Designing an antibody against the MTTase N-terminal domain

The target was the MTTase N-terminal domain of tRNA-2-methylthio-N(6)-dimethylallyladenosine synthase, a tRNA-modifying enzyme from Thermosynechococcus vestitus. The site spanned helices, loops and a short strand, with a mix of charged and hydrophobic side chains.

Target sequence: RRYYITTFGCQMNKADSERMAGILEAMGLELAAEPDEADVLLYNTCTIRDNAEQKLYSYLGRQAKRKHQDPNLTLIVAGCVAQQEGEQLLRRVPEVDLVMGPQYANRLGELLEQVWN

Starting antibody Fv: VH: QVQLQQSGPRLVRPSQTLSLTCAISGDSITNIKYEWSWIRQSPSRGLEWLGRTGFYPIGDNKYAVSVESRITVNPDTSRNQFTLQLNSVTPEDTALYYCARFRILPRPGEEPSYWGQGTLVTVSS VL: QSALTQPASVSGSPGQSITISCTGTSSNIGYGNSVHWYQQHPDKAPKVLLYEVSKRASGVSSRFSGSKSGNTASLTISGLQAEDQADYHCQSEDSNFKAVFGGGTKLTVL

Predicted starting complex, target first:
């Protein structure tokens, strides 16, 4: 399996994305060259601003459509927008497999096992 | 099989804190597919949702407006349980209290909810 | 007052069809909000009959059906049977994802 992480925002969010990439690689995943080649897509969001939120939902809408053709795609949303939106994100885009707040970045491995099991 | 077992006092004095515990077996409170709620029932108000844990691993707890100034729901991952704490109770808080697990996105062929056995709590002098 | 309005009681004879209404607002039923229905027999916890307006929970007879129009959801029981005598509750989620119950309806089978 291959992964790709799209990071929105600040330096702290970039550090979380690097930590999560390390976790995914420790699980045996390889970095995809682009999002369309990934089996695991993670959107990591740093800020709760209308522009960032709107961009996130636009990307998720495209990936939800793709997931209807490829049900093996795993969609993950992390970071501050995930924490603030919570249940609303799952209702709006039910194709998302995992929504997690920024404090749970180091538990990504255990959470993905729940998604796949 | 999933089972929710409730415990706590059945008589509480006015102005005190009502504390109830819901112990979970057959599932984990950290299961990302479920939310964990407290609900009460009385003849005058029917079923009344009080609050829930935030979805693990996201979000804060949510509480009903009618009790939000007095209520706390606490998950305890180490004991696989969650608690209700309702402060400053009055006789109007007399009710049958339930804990329950709800499937966030229900699916065909799966049970959408599991409920505890209920605890009748009387608030009186 | 409950945020969702249900009739306090409904009665019917074996074999008849009955409908229980659940009326709210645009913010808790009308904007595509999910609506769930629970059956509760005496001294038991509520059990889900229908979820997401019209989907039946596991083991629920096809005699139970649900619909929603505007701000009103409806539970219909066809071919009424004695064991259908129970309390019925509707539940939705408001725009802040807080659960909201109706006041409940006592169904009596005569």
């Amino acid at each position: 399996r291959r992964y790709y992480i799209t990071t929105f925002g600040c330096q702290m969010n970039k550090a979380d994305s690097e930590r999560m990439a390390g976790i995914l690689e420790a699980m045996g995943l390889e970095l995809a060259a682009e999002p369309d080649e990934a089996d695991v897509l993670l959107y990591n969001t740093c800020t709760i601003r209308d522009n960032a939120e709107q961009k996130l939902y636009s990307y998720l809408g495209r990936q939800a459509k793709r997931k209807h053709q490829d049900p093996n795609l795993t969609l993950i949303v992390a970071g501050c927008v995930a924490q603030q939106e919570g249940e609303q994100l799952l209702r709006r885009v039910p194709e998302v497999d995992l929504v997690m707040g920024p404090q749970y970045a180091n538990r990504l491995g255990e959470l993905l096992e729940q998604v796949w099991n | 099989q999933v089972q929710l077992q409730q415990s706590g006092p059945r008589l509480v004095r006015p102005s005190q804190t009502l504390s109830l515990t819901c112990a979970i077996s057959g599932d984990s409170i950290t299961n990302i597919k479920y939310e964990w709620s407290w609900i009460r029932q009385s003849p005058s108000r029917g079923l009344e949702w009080l609050g829930r844990t935030g979805f693990y691993p996201i979000g804060d707890n949510k509480y009903a407006v009618s009790v939000e100034s007095r209520i706390t729901v606490n998950p305890d991952t180490s004991r696989n349980q969650f608690t209700l704490q309702l402060n400053s109770v009055t006789p109007e808080d007399t009710a049958l209290y339930y804990c329950a697990r709800f499937r966030i996105l229900p699916r065909p062929g799966e049970e959408p909810s599991y409920w505890g056995q209920g605890t009748l709590v009387t608030v009186s002098s | 007052q409950s945020a969702l309005t249900q009739p306090a009681s409904v009665s019917g004879s074996p074999g008849q069809s009955i409908t229980i209404s659940c009326t709210g607002t645009s913010s808790n039923i009308g904007y595509g909000n999910s609506v769930h229905w629970y059956q509760q027999h005496p001294d038991k916890a509520p059990k889900v009959l229908l979820y997401e307006v019209s989907k039946r929970a596991s083991g629920v007879s096809s005699r139970f059906s649900g619909s929603k129009s505007g701000n009103t959801a409806s539970l219909t029981i066809s071919g009424l049977q004695a064991e259908d005598q129970a309390d019925y509750h509707c539940q939705s989620e408001d725009s802040n994802f807080k659960a909201v119950f109706g006041g409940g309806t006592k169904l009596t089978v005569l």

Binder residues are marked HC for the heavy chain or LC for the light chain, and unmarked residues belong to the target. Numbering runs sequentially along each chain. Each step was compared with the best design so far, called the reference. All structures and outcomes here were computed, and none was checked by experiment.

Step 1 tried HC Y56G in CDR-H2, a variant predicted to be far less able to bind the target. The tyrosine had rested against Y104 and L111 and hydrogen-bonded to the target's R107. With glycine, the antibody could not be placed reliably. Losing the ring probably removed an anchor, and may also have made the loop more flexible.

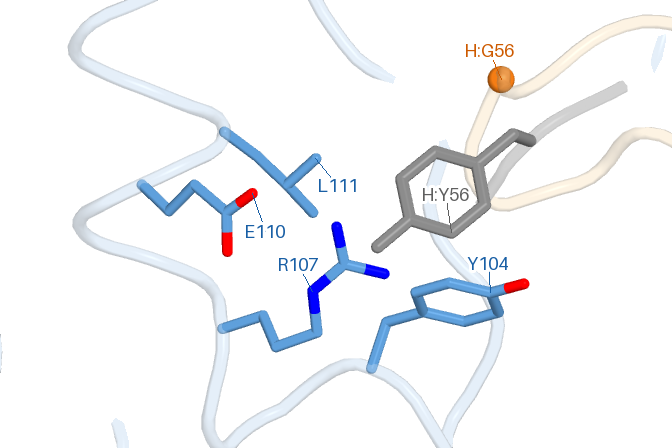
HC Y56G with target residues Y104, R107, E110 and L111, showing the old side chain in gray, the new one in orange and the target's residues in blue. The close-ups each come from a single predicted structure, whose polar contacts are dashed; the text follows the consensus of the predictions, so the two can differ.

Step 2 combined HC I58L, LC G32F and LC F97L. On this prediction, they would make binding much stronger. In CDR-H2, HC I58 had touched G86 and V99, whereas leucine kept G86 and reached Q83, M100 and Y104. In CDR-L1, LC F32 lay against Q88 and R91, where glycine had made no lasting contact. In CDR-L3, LC L97 kept the phenylalanine's partners, E87, Q88 and R91.

The antibody also shifted, moving HC Y56 away from Y104 and onto E87 and L90. Broader packing plausibly helped, though no single edit could take the credit. All three were carried forward in the new reference.

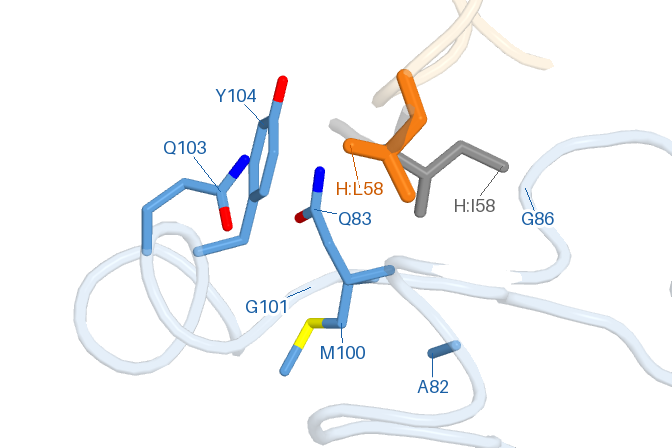
HC I58L with target residues including Q83, G86, M100 and Y104.

Step 3 made HC G59Y in CDR-H2, after which the binder was expected to bind tighter. Glycine had only grazed E87, while tyrosine both packed against it and formed a hydrogen bond. Nearby, HC Y56 gained a hydrogen bond to the backbone of D97. Filling the space beside E87 probably helped, and this variant became the reference.

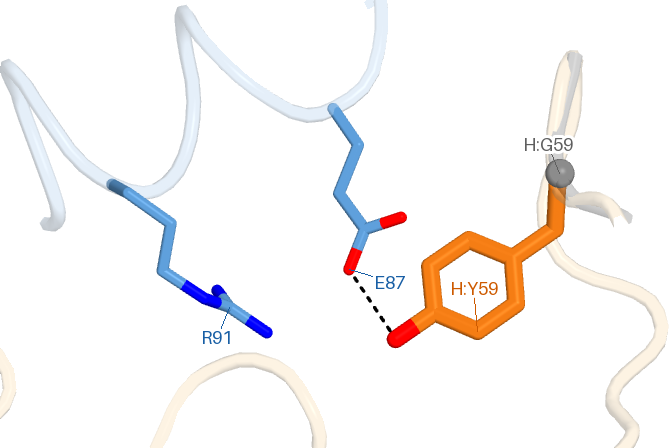
HC G59Y with target residues E87 and R91.

Step 4 tested LC K55Y in CDR-L2. The computed outcome for engagement of the target was a large loss. Neither lysine nor tyrosine touched the target consistently. Elsewhere, LC E52 lost its contact with P94 and HC L105 gained one, but such rearrangements did not explain so large a drop. The reference stayed.

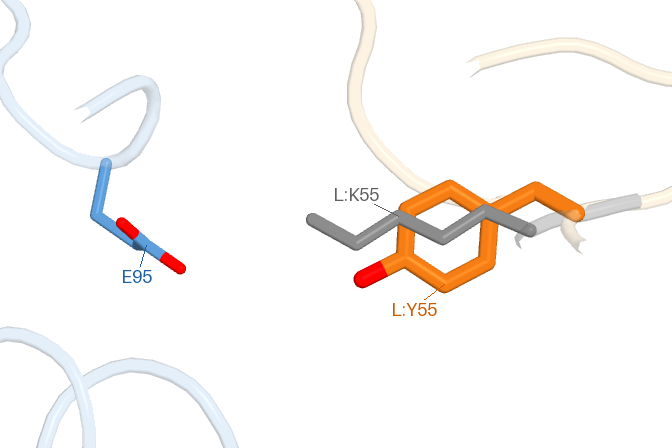
LC K55Y with target residue E95.

Step 5 brought together HC Y56G, HC I104L and LC S34E, which were predicted to leave the binder much less able to bind. In the reference, HC Y56 packed against L90 and L98 and hydrogen-bonded to the backbones of D97 and V99. The backbone of HC I104, in CDR-H3, bonded to R91, which LC S34 in CDR-L1 only brushed. The variant had no dependable placement and was dropped. Step 1 made the missing tyrosine a suspect, but the other edits could have contributed.

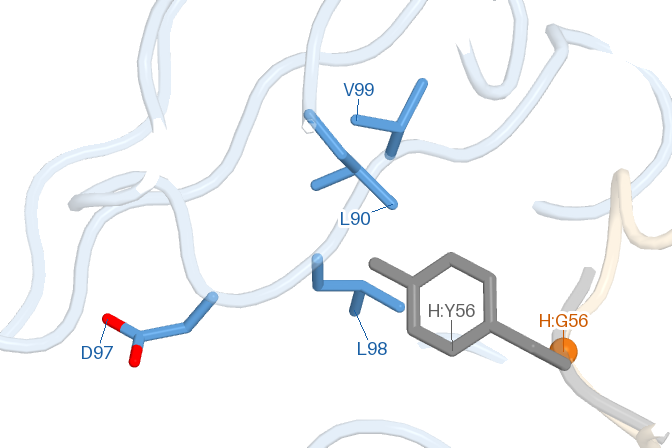
HC Y56G with target residues L90, D97, L98 and V99.

Step 6 applied HC R52K in CDR-H2 with HC L105Y and HC R107H in CDR-H3. As modelled, these would make binding much weaker. HC R52 had formed a salt bridge with E87, whereas lysine lacked it and sat near the positive R91. HC Y105 kept leucine's contacts with L90 and D97 and added a hydrogen bond to the D97 backbone.

HC R107, although close to the positive K67, had paired with D97 and bonded to the backbones of P94 and V96. The shorter, mostly neutral histidine kept none of this. Losing two salt bridges was a plausible cause, though the edits' effects could not be separated. None was kept.

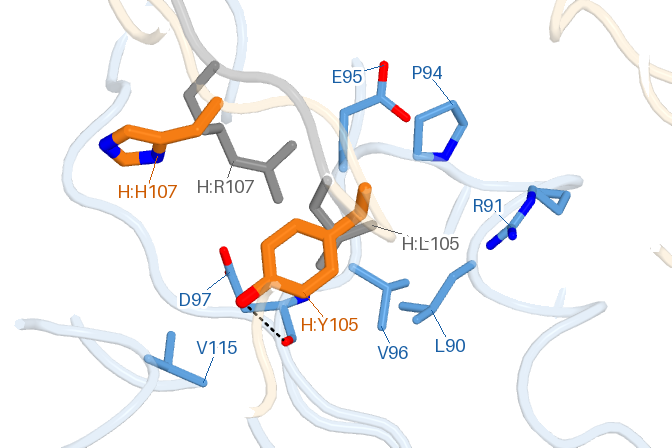
HC L105Y and HC R107H with target residues including L90, P94, V96 and D97.

Step 7 introduced HC L105P, after which the binder was expected to bind more loosely. Proline still touched L90 but traded D97 for P94. HC Y56 also lost its bond to D97, and HC I32 let go of L111 and Q114. Proline restricts the backbone, so it may have reshaped CDR-H3 and disturbed the wider fit. The reference was retained.

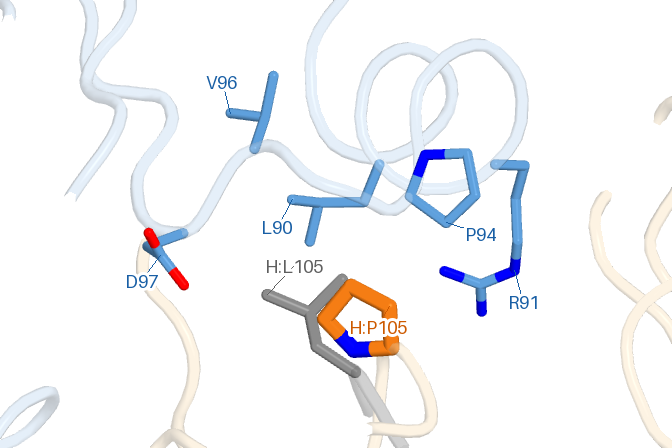
HC L105P with target residues including L90, P94 and D97.

Step 8 was HC Y59T, and its predicted outcome for engagement was essentially no change. Threonine still packed against E87 but lacked tyrosine's hydrogen bond. Read alongside step 3, this suggested that contact with E87 mattered more than that bond or the aromatic ring. The reference kept tyrosine.

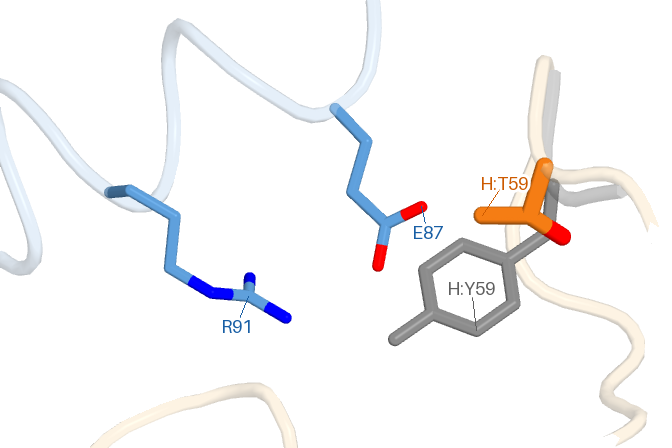
HC Y59T with target residues E87 and R91.

Step 9 tried HC Y56G alone in the current reference. This variant was predicted to be far less able to bind. Glycine made no stable contact, giving up the packing against L90 and L98 and the bonds to the D97 and V99 backbones. Nearby, HC L58 moved from Q83 and Y104 toward G86 and V99. Tyrosine appeared to suit this patch because it could serve both hydrophobic side chains and exposed backbone. The edit was discarded.

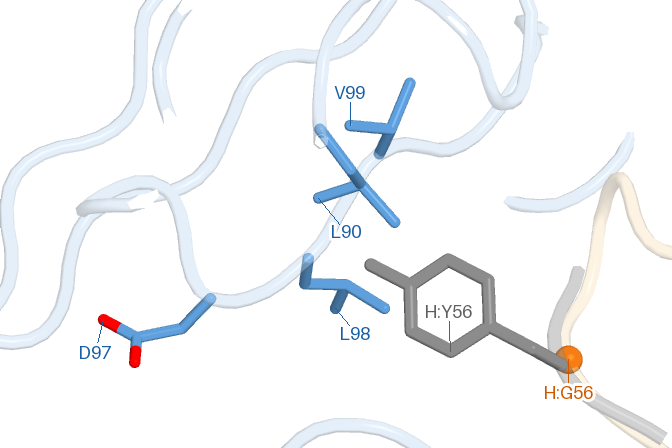
HC Y56G beside the target's L90, D97, L98 and V99.

Step 10 isolated HC L105Y. On this prediction, it would make binding much weaker. Where leucine had nestled against L90 and D97, tyrosine lay against P94 and E95, and HC L58 also lost M100. The larger ring may have fitted poorly. It had kept leucine's partners in step 6, however, so its placement seemed to depend on the surrounding residues. Leucine stayed.

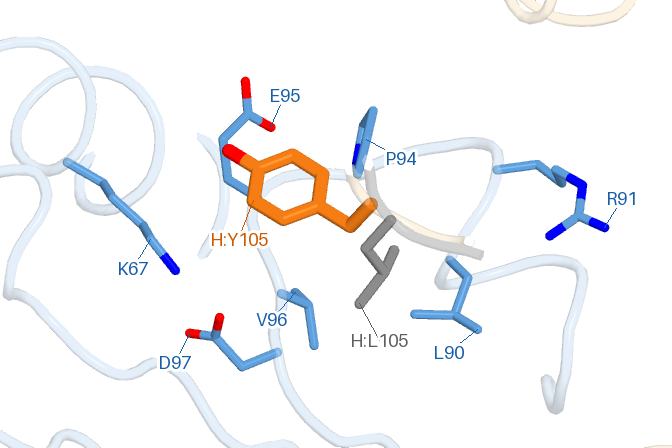
HC L105Y with target residues including L90, P94, E95 and D97.

Step 11 made LC E93L in CDR-L3, after which the binder was expected to bind tighter. Glutamate had formed a salt bridge with R91 but also sat close to the negative E87. Leucine kept the packing against R91 with neither charge interaction, and HC Y59 gained a hydrogen bond to R91. Relief from repulsion may have outweighed the lost salt bridge. This variant became the reference.

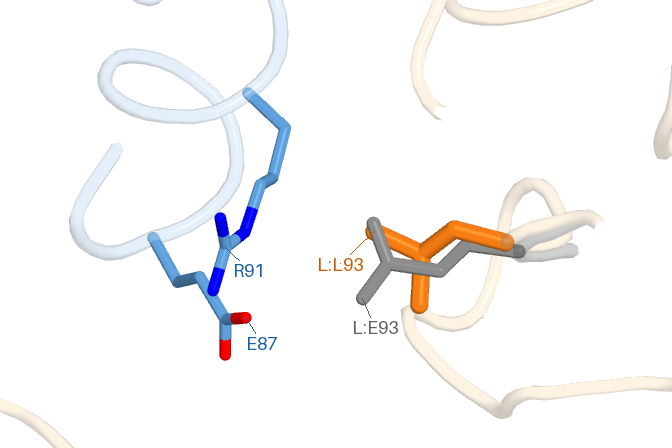
LC E93L with target residues E87 and R91.

Step 12 tested HC N31S in CDR-H1, and computed engagement of the target was about the same. Asparagine and serine each only skimmed Q114, so exchanging these small polar residues probably mattered little. The reference was unchanged.

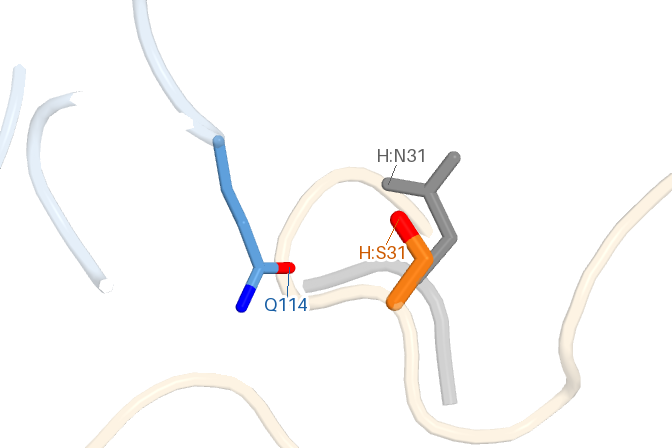
HC N31S with target residue Q114.

Step 13 tried HC I104E, which was predicted to leave the binder less able to bind. Isoleucine had hydrogen-bonded to R91 through its backbone, while glutamate formed a salt bridge with it. Meanwhile, HC Y56 lost its contacts with L90, D97 and L98 and bonded to Q103. The new charge pair apparently did not make up for unseating that tyrosine, and the edit was dropped.

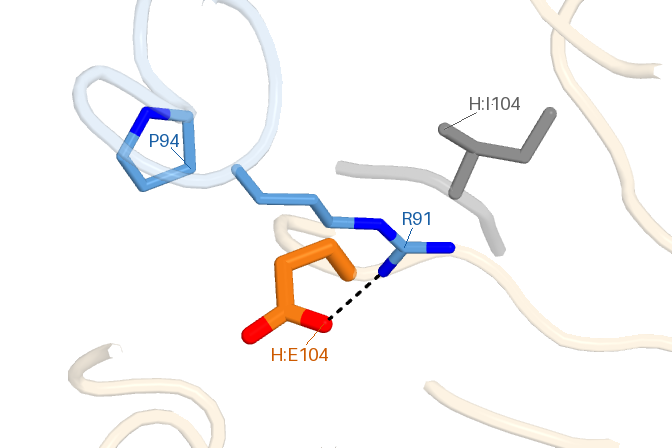
HC I104E with target residues R91 and P94, the old binder overlaid on the new pose.

Step 14 combined HC K33Y in CDR-H1 with HC Y59S and HC L105P. Afterward, the binder was expected to bind far more loosely. HC K33 had bonded to the N117 backbone, whereas tyrosine bonded to the D97 backbone and touched D97 and V115. HC S59 scarcely reached E87, giving up hydrogen bonds to E87 and R91. HC P105 again traded D97 for P94, and both HC Y56 and HC P57 lost L98. Proline had been unfavorable alone, but each edit's share here was unknown. None was kept.

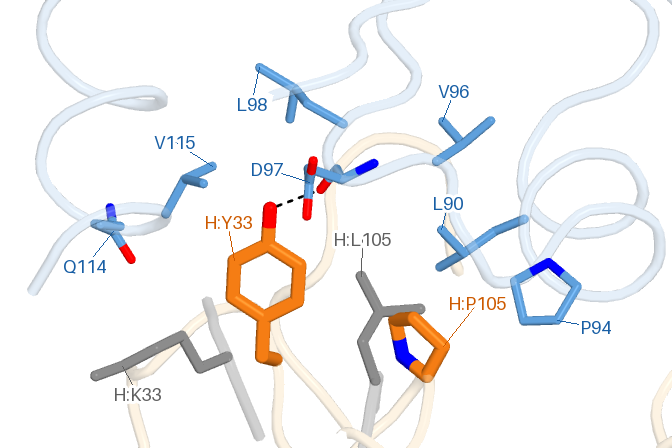
HC K33Y and HC L105P with target residues including L90, P94, D97 and V115.

The best design overall was the reference from step 11, carrying HC I58L, HC G59Y, LC G32F, LC E93L and LC F97L. It was predicted to bind far better than the starting antibody.

Final sequence: VH: QVQLQQSGPRLVRPSQTLSLTCAISGDSITNIKYEWSWIRQSPSRGLEWLGRTGFYPLYDNKYAVSVESRITVNPDTSRNQFTLQLNSVTPEDTALYYCARFRILPRPGEEPSYWGQGTLVTVSS VL: QSALTQPASVSGSPGQSITISCTGTSSNIGYFNSVHWYQQHPDKAPKVLLYEVSKRASGVSSRFSGSKSGNTASLTISGLQAEDQADYHCQSLDSNLKAVFGGGTKLTVL

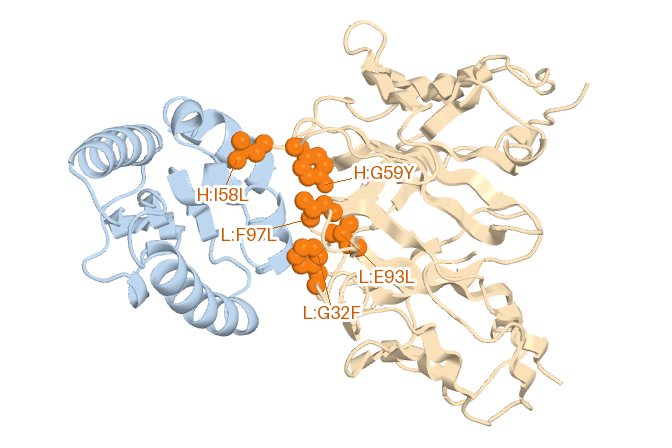
The final complex, with the target in pale blue, the binder in pale orange and side chains that differ from the start as orange spheres.

For this target, the predictions favored an interface built around CDR-H2. It had tyrosine at HC 56 against L90, L98 and the nearby backbone, with the hydrophobic HC P57 and HC L58 covering L98, M100, Y104 and L111. At HC 59, either tyrosine or threonine served to contact E87. In CDR-H3, leucine at HC 105 fared better than proline or tyrosine. The arginines at HC 52 and HC 107 paired with E87 and D97 and seemed worth keeping, though neither was changed alone. On the light chain, the favored design gathered the nonpolar LC F32, LC L93 and LC L97 around R91.

The predictions argued against stripping HC 56 to glycine, placing tyrosine at LC 55, or using glutamate at LC 93 or HC 104. At both of those last positions, an uncharged hydrophobic side chain was favored over a salt bridge to R91.